Side-chain changes in a minibinder directed at a YCII-related domain

The target was a YCII-related domain-containing protein from Bacillota, with the sequence: MREYIYVLKLKQAYHDEKSWTKVHHKIIEEHFMRLKKHCEEGLVVTAGKTDAVDEKGFGIVVFLAENDEEAEVFMKEDPAVLKGMMTAEVFPYRTALLKK

The starting binder had 87 residues, with the sequence: SMNYTEEELKKKSNEELIDILREQARKASQELEFEVYFAKYALKEGESKEKIKELLEKLIEDAKERSDERSEYIIKVAKIVLKRLNQ

Modelled complex:
Amino acid sequence: MREYIYVLKLKQAYHDEKSWTKVHHKIIEEHFMRLKKHCEEGLVVTAGKTDAVDEKGFGIVVFLAENDEEAEVFMKEDPAVLKGMMTAEVFPYRTALLKK
Amino acid sequence: SMNYTEEELKKKSNEELIDILREQARKASQELEFEVYFAKYALKEGESKEKIKELLEKLIEDAKERSDERSEYIIKVAKIVLKRLNQ
């Protein structure tokens, strides 16, 4: 298992939460619950987001995968990416420091 | 630090209690803030009592892991809402 990071950005259409429908709120719930489950299982090392939700905002997911191809699949299966609310890009990564 | 007694909390509506939860969760962690957000939206949209109970139970479980005064207050408030849903 190797470490990877994927970086998430909300598409511009979704920067104003007032434009979100019930489907969008459900996608965000599915996105969060999937990350939480994988974090509890140890596959996700950490996840978080900036306070900003505009073009300066982003989220991160640090996780474990066997190789680059599996890392890309894990990122693309994120409900927020799969259902088109966010874009993402994945990179090989190494956690240097983590608070105890 | 929190202004409301348990008796004062019991007089508030579920909407008011969830707003208190949101305020406190923002000061605690993004995990708890998201969980309150999902519960608030579920209540607003009239989702099933079972769904809302599940969300509040997860919130309480996760708040217990933090072992601080704010998390204890979050648990107290969430339990009032949860008890009402069980009636």

The site comprised a helical stretch of the target, from Lys22 to Lys36, and a strand bearing Lys49. On binder helix 3, Phe34 and Phe38 covered the region around target Phe32, Tyr37 and Tyr41 met target His25, and Gln30 reached the strand. Binder Glu31, Glu35 and Asp62 formed salt bridges with target Lys36, and binder Lys51 with target Glu29.

All structures were computed rather than measured, so every effect on binding is a prediction. Each mutant was made from and compared with the parent, the best design up to that point. Residues belong to the binder unless assigned to the target.

(1) Carrying glutamine 30 to serine and leucine 55 to isoleucine, the binder was predicted to attach less firmly. Gln30 had hydrogen-bonded to the backbone of target Lys49, a residue the shorter serine only grazed. On helix 4, Ile55 lost the faint contact of Leu55 with target Glu29 and Met33. The missing hydrogen bond seemed the likelier cause, although the changes were not separated.

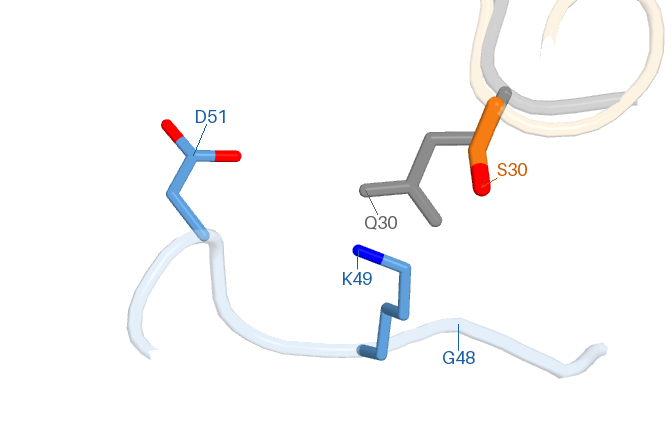
Glutamine 30 to serine, with the old side chain in gray, the new one in orange, and target Gly48, Lys49 and Asp51 in blue. Throughout, dashed lines are the polar contacts of just the one model drawn; only those that persist from model to model count as bonds in the text.

(2) The predicted effect of tyrosine 37 to arginine on binding was about neutral. Tyr37 had rested against target His25 and hydrogen-bonded to it, whereas arginine formed a salt bridge with target Glu17. One interaction may have offset the other. The parent was retained.

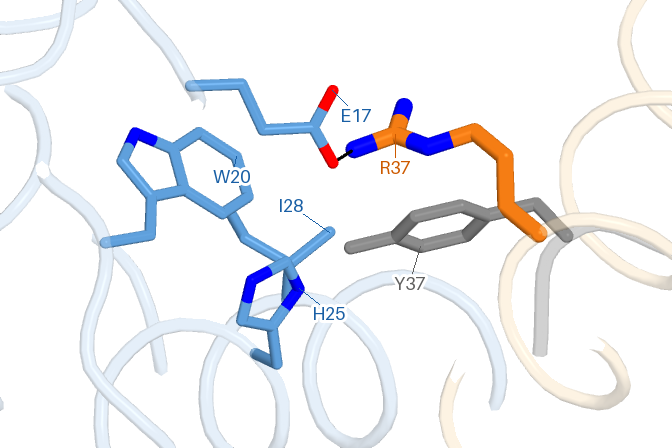
Tyrosine 37 to arginine, with target Glu17, Trp20, His25 and Ile28.

(3) Changing tyrosine 37 to valine left the computed affinity essentially unchanged, and the parent stood. The small valine made no lasting contact with the target, which suggested that the tyrosine's interactions with target His25 had brought little net benefit.

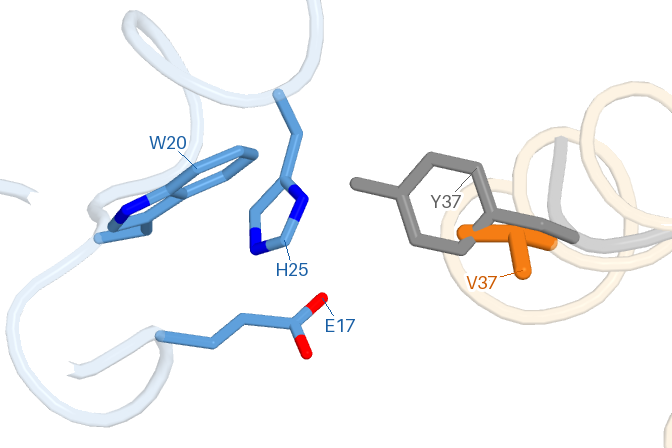
Tyrosine 37 to valine, with target Glu17, Trp20 and His25.

(4) The mutant combining glutamine 30 to tyrosine with tyrosine 37 to leucine was predicted to be far less able to bind. It could not be placed reliably on the target, so its contacts were unknown. Both original side chains had made hydrogen bonds, but position 37 had already tolerated losing its own. A bulky ring beside the target strand was therefore the more plausible, though unproven, cause.

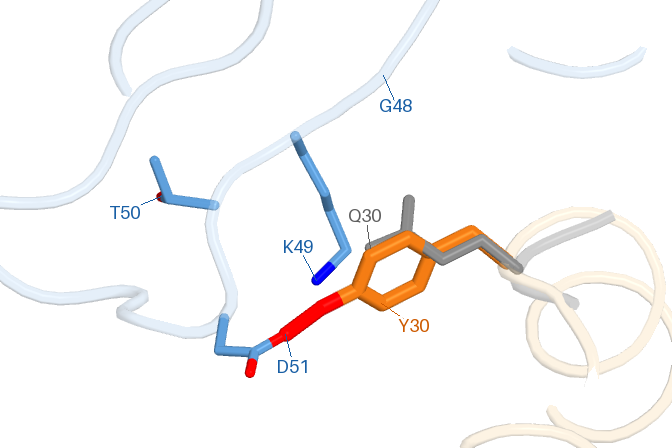
Glutamine 30 to tyrosine, with target Gly48, Lys49, Thr50 and Asp51.

(5) Phenylalanine 38 to tyrosine was examined next, and the prediction was greatly reduced binding. Phe38 had nestled among target Ile28, Glu29, Phe32 and Met33, but the mutant gave no dependable complex. Tyrosine adds only a hydroxyl, which this largely nonpolar patch may have lacked the room or the hydrogen-bonding partner to accept.

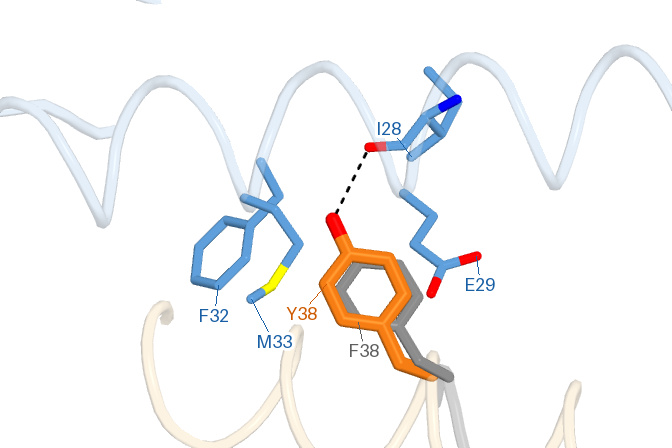
Phenylalanine 38 to tyrosine, with target Ile28, Glu29, Phe32 and Met33.

(6) For tyrosine 41 to glutamate, modelled binding was much weakened relative to the parent. The ring had lain against target Lys22 and His25, and without it the binder's position was uncertain. A carboxylate probably could not replace that broad packing surface, even with a lysine nearby.

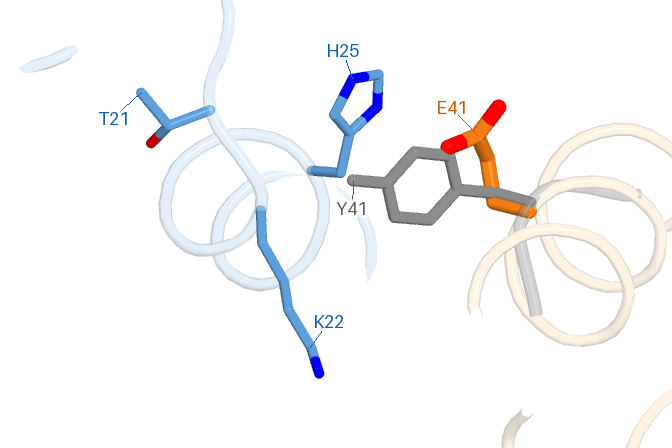
Tyrosine 41 to glutamate, superimposed on the parent's pose, with target Thr21, Lys22 and His25.

(7) With tyrosine 41 to tryptophan and lysine 58 to phenylalanine, the binder was expected to attach far less firmly. In the parent, Tyr41 had met target Lys22 and His25, and Lys58 on helix 4 had lain alongside target Lys36. Either new ring might have crowded the interface, but no trustworthy complex emerged to show this.

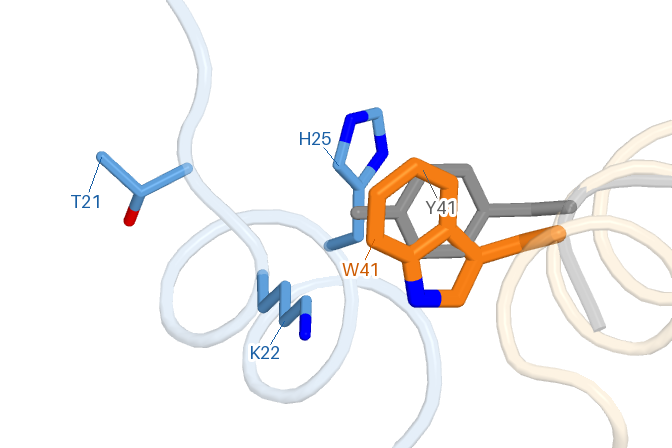
Tyrosine 41 to tryptophan, with target Thr21, Lys22 and His25.

(8) The computed effect of glutamate 31 to tyrosine with phenylalanine 38 to asparagine was strongly negative, and the binding mode was unresolved. The pair removed a charged partner of target Lys36 and put a small polar amide where a ring had covered target Phe32 and Met33. Either loss could have contributed.

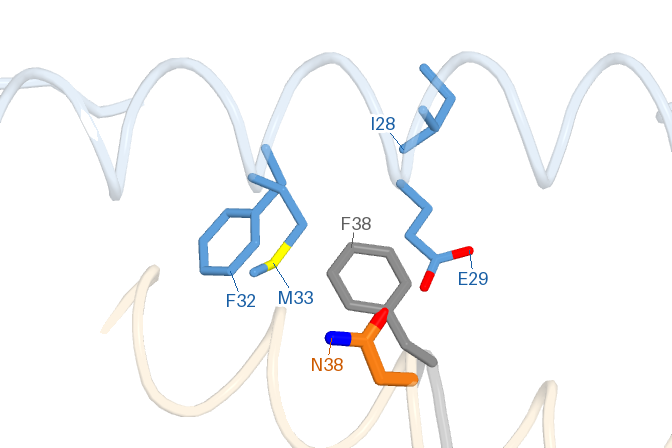
Phenylalanine 38 to asparagine, with target Ile28, Glu29, Phe32 and Met33.

(9) Changing phenylalanine 38 to lysine sharply decreased the predicted affinity, and no convincing complex was obtained. Lysine could in principle have paired with target Glu29, but a flexible, charged chain was presumably a poor substitute for the ring against target Ile28, Phe32 and Met33.

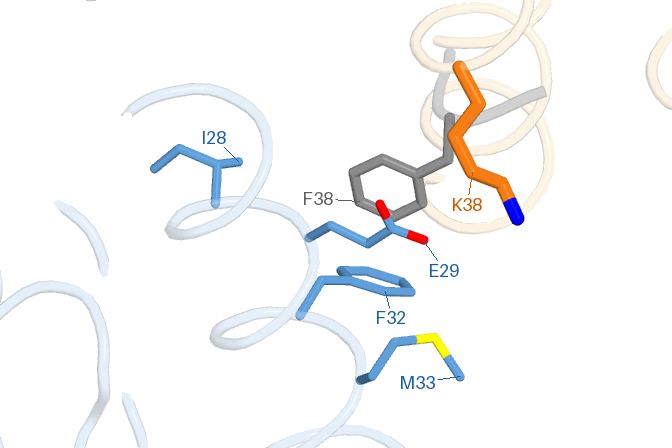
Phenylalanine 38 to lysine, with target Ile28, Glu29, Phe32 and Met33.

(10) Glutamate 31 to lysine with phenylalanine 34 to methionine was predicted to leave the binder less able to bind. Position 31 gave up its salt bridge with target Lys36 and leaned on target Phe32. Met34 kept the ring's contact with target Phe32 but not with target Lys49, and Lys58 no longer rested on target Lys36. Charge reversal and reduced packing may both have mattered.

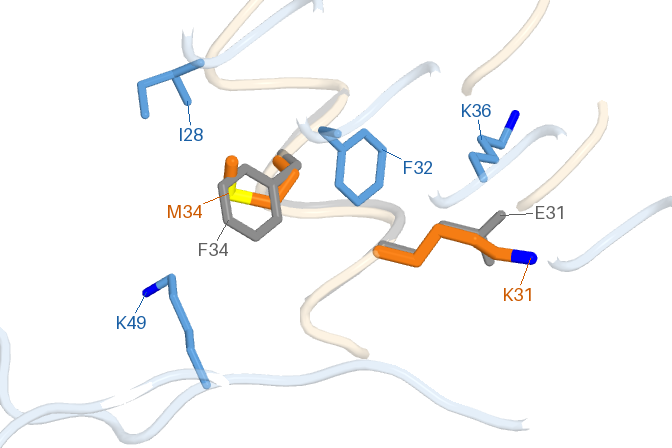
Phenylalanine 34 to methionine and glutamate 31 to lysine, with target Ile28, Phe32, Lys36 and Lys49.

(11) When glutamate 35 to tyrosine was examined, the prediction was little effect on binding. The salt bridge with target Lys36 became a hydrogen bond, and the ring spread over target Phe32, Met33 and Lys36. Elsewhere, Glu47 paired with target Lys26, while Lys58 lost its packing against target Lys36. Gains and losses apparently balanced, and the change was not kept.

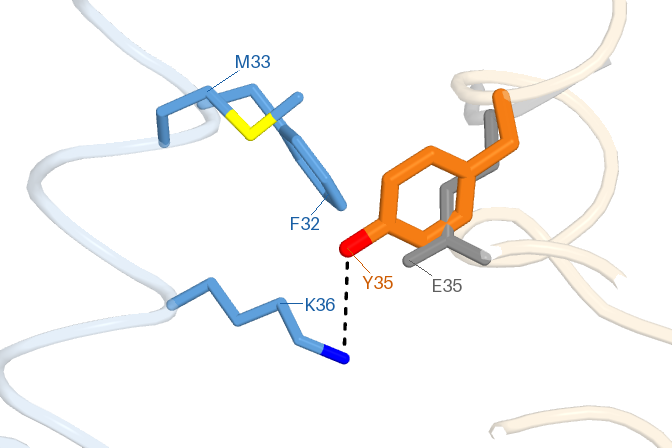
Glutamate 35 to tyrosine, with target Phe32, Met33 and Lys36.

(12) For tyrosine 37 to glutamate with phenylalanine 38 to tryptophan, computed binding fell far below that of the parent, and no contacts could be assigned with confidence. Tryptophan may have been too large for the space Phe38 had filled, although an acid replacing Tyr37 near target Glu17 could also have been unfavorable.

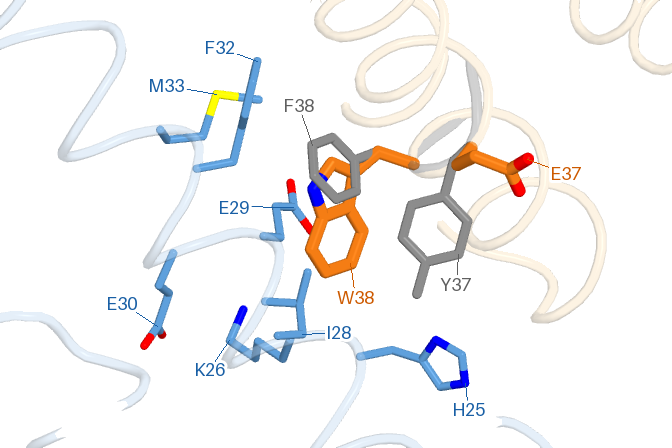
Phenylalanine 38 to tryptophan and tyrosine 37 to glutamate, superimposed on the parent's pose, with target residues including His25, Ile28, Glu29, Phe32 and Met33.

(13) Carrying tyrosine 37 to methionine, the binder was predicted to attach more firmly, and it became the parent. Methionine gave up the contacts with target His25 and only brushed target Glu17 and Ile28. However, Arg22 on helix 2 gained a salt bridge with target Glu17, Glu31 settled against target Phe32, and Tyr41 hydrogen-bonded to the backbone of target Lys22. Lys58 lost its packing against target Lys36. The benefit seemed indirect, with the flexible side chain perhaps letting other residues fit better.

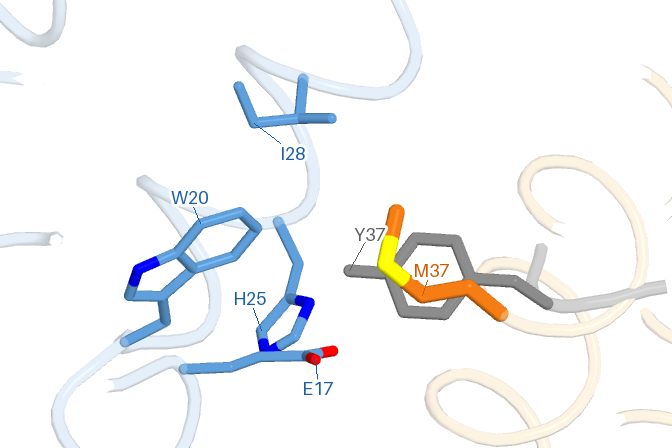
Tyrosine 37 to methionine, with target Glu17, Trp20, His25 and Ile28.

(14) The modelled effect of tyrosine 41 to asparagine was negative. Asparagine lost the hydrogen bond and packing with target Lys22 and scarcely reached target His25. Glu45 came to rest on target Lys22, while Phe38 lost contact with target Ile28. As with glutamate at position 41, a smaller polar group seemed unable to replace the ring.

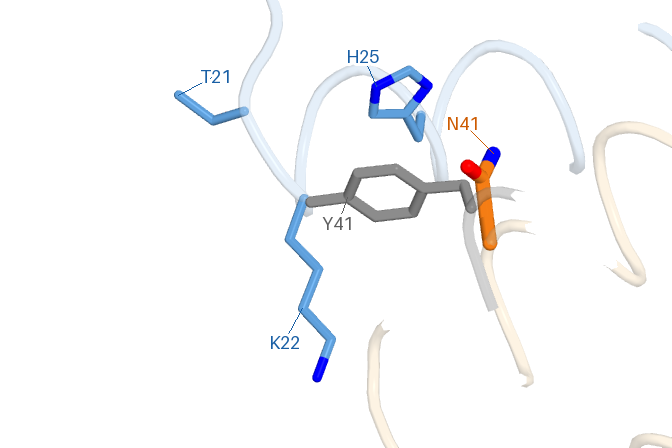
Tyrosine 41 to asparagine, with target Thr21, Lys22 and His25.

(15) Changing glutamate 45 to aspartate increased the predicted affinity, and the change was carried forward. Glu45, on helix 3, had made no persistent contact, whereas aspartate lay against target Lys22 and hydrogen-bonded to target His25. Tyr41 left target Lys22 to lie against target Glu17 and Trp20, hydrogen-bonding to the former, and Gln30 lost some packing against target Lys49. Being one methylene shorter may have held the carboxylate where the histidine could engage it.

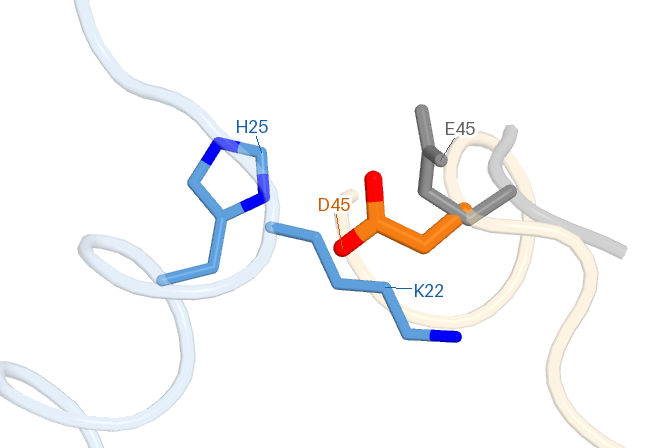
Glutamate 45 to aspartate, with target Lys22 and His25.

(16) The mutant combining isoleucine 18 to leucine with lysine 58 to methionine was predicted to be better able to bind, and it became the parent. Lys58 had held a positive charge near target Lys36. Methionine removed that charge and fitted against target Met33 and Lys36, while Glu35 gained contact with target Phe32. Position 18, on helix 2, had no regular target contact before or after, so Met58 was the likelier contributor, although it was not tested alone.

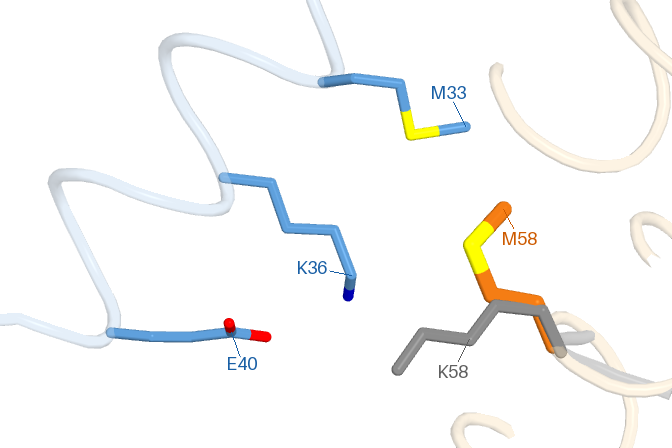
Lysine 58 to methionine, with target Met33, Lys36 and Glu40.

(17) Leucine 55 to phenylalanine was examined next, and the prediction was roughly unaltered binding. The ring pressed against target Glu29, which leucine had only skimmed. Contacts of Glu35 with target Phe32 and of Phe38 with target Met33 disappeared, as did a backbone hydrogen bond between Asp45 and target Lys22. These losses may have cancelled the gain, and leucine was retained.

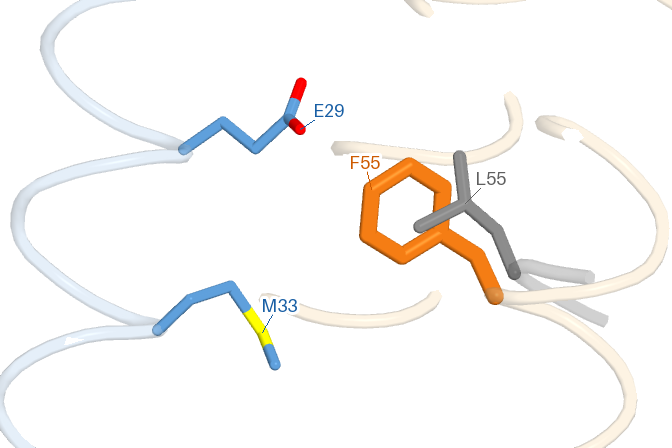
Leucine 55 to phenylalanine, with target Glu29 and Met33.

(18) For glutamate 47 to histidine with leucine 55 to alanine, predicted binding was weakened relative to the parent. Loop residue 47 lost its salt bridge with target Lys26, and position 55 its light contact with target Glu29 and Met33. Packing against target Phe32 passed from Glu35 to Glu31, that against target Ile28 passed from Phe38 to Phe34, and Tyr41 left target Trp20. The lost charge pair was a plausible cause, but the smaller alanine could also have contributed.

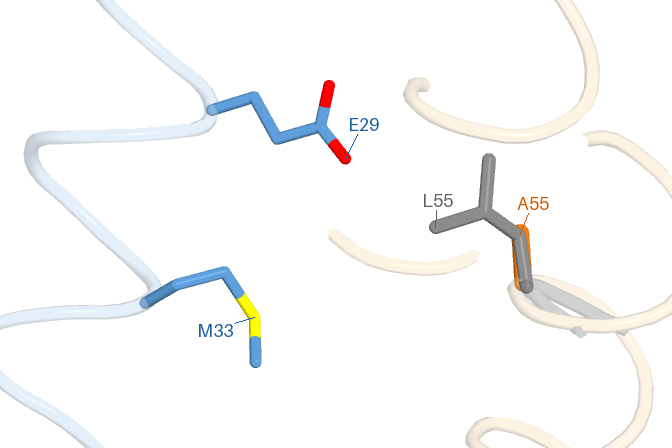
Leucine 55 to alanine, with target Glu29 and Met33.

(19) Carrying glutamine 30 to glutamate and lysine 51 to leucine, the binder was expected to attach less firmly. Glu30 gained packing and a salt bridge with target Lys49 but lost the hydrogen bond to its backbone. On helix 4, Leu51 forfeited the salt bridge with target Glu29 and merely grazed target Lys26. Glu47 paired with target Lys22, whose backbone hydrogen bond with Asp45 was lost. The new charge pairs apparently did not repay these losses.

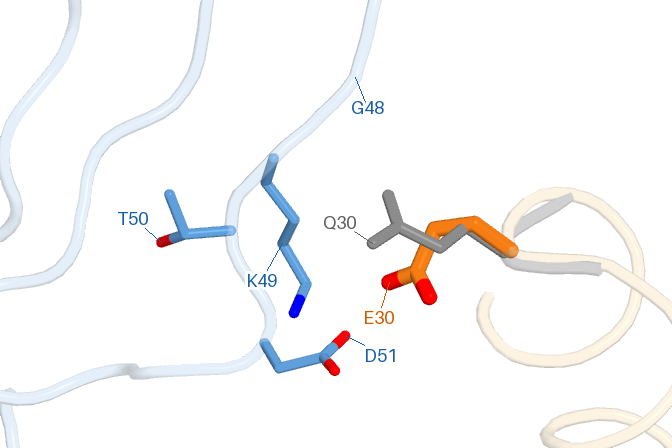
Glutamine 30 to glutamate, with target Gly48, Lys49, Thr50 and Asp51.

The best design was mutant 16, which was predicted to bind far better than the starting binder and had a confidently modelled interface. It carried isoleucine 18 to leucine, tyrosine 37 to methionine, glutamate 45 to aspartate and lysine 58 to methionine.

Its sequence was: SMNYTEEELKKKSNEELLDILREQARKASQELEFEVMFAKYALKDGESKEKIKELLEMLIEDAKERSDERSEYIIKVAKIVLKRLNQ

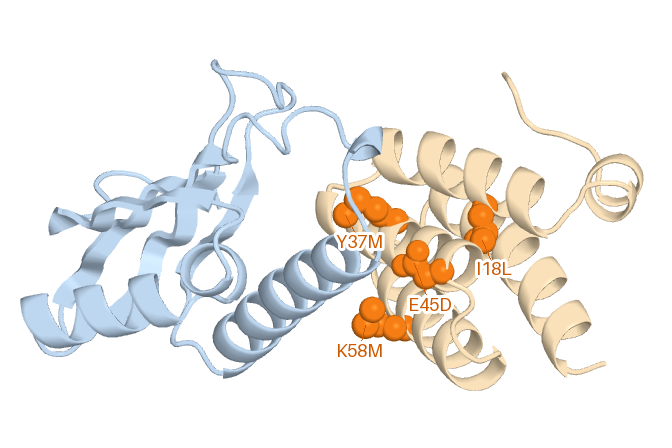
The final complex, with the target in pale blue, the binder in pale orange, and side chains that differ from the start as orange spheres.

Overall, the predictions favored an aromatic center on helix 3, with Phe38 against target Ile28, Glu29, Phe32 and Met33, and Tyr41 against target Glu17, Trp20 and His25. Every mutant that altered either position fared worse, even with the conservative Tyr38. Phe34, against target Phe32 and Lys49, and Gln30, bonded to the target strand, also appeared worth keeping, although both were changed only in double mutants.

Around this center, the models favored complementary charges: Glu31, Glu35 and Asp62 for target Lys36, Glu47 for target Lys26, Lys51 for target Glu29, and Arg22 for target Glu17. Not every pairing was essential, since position 35 tolerated tyrosine. They also favored methionine at 37, the shorter acid at 45 and, less certainly, a flexible uncharged side chain at 58. Extra bulk at 35 or 55 brought no predicted gain. The choices to avoid were polar or charged groups at 38, small polar groups at 41 and, on the evidence of double mutants, larger rings at either position or positive charge beside target Lys36.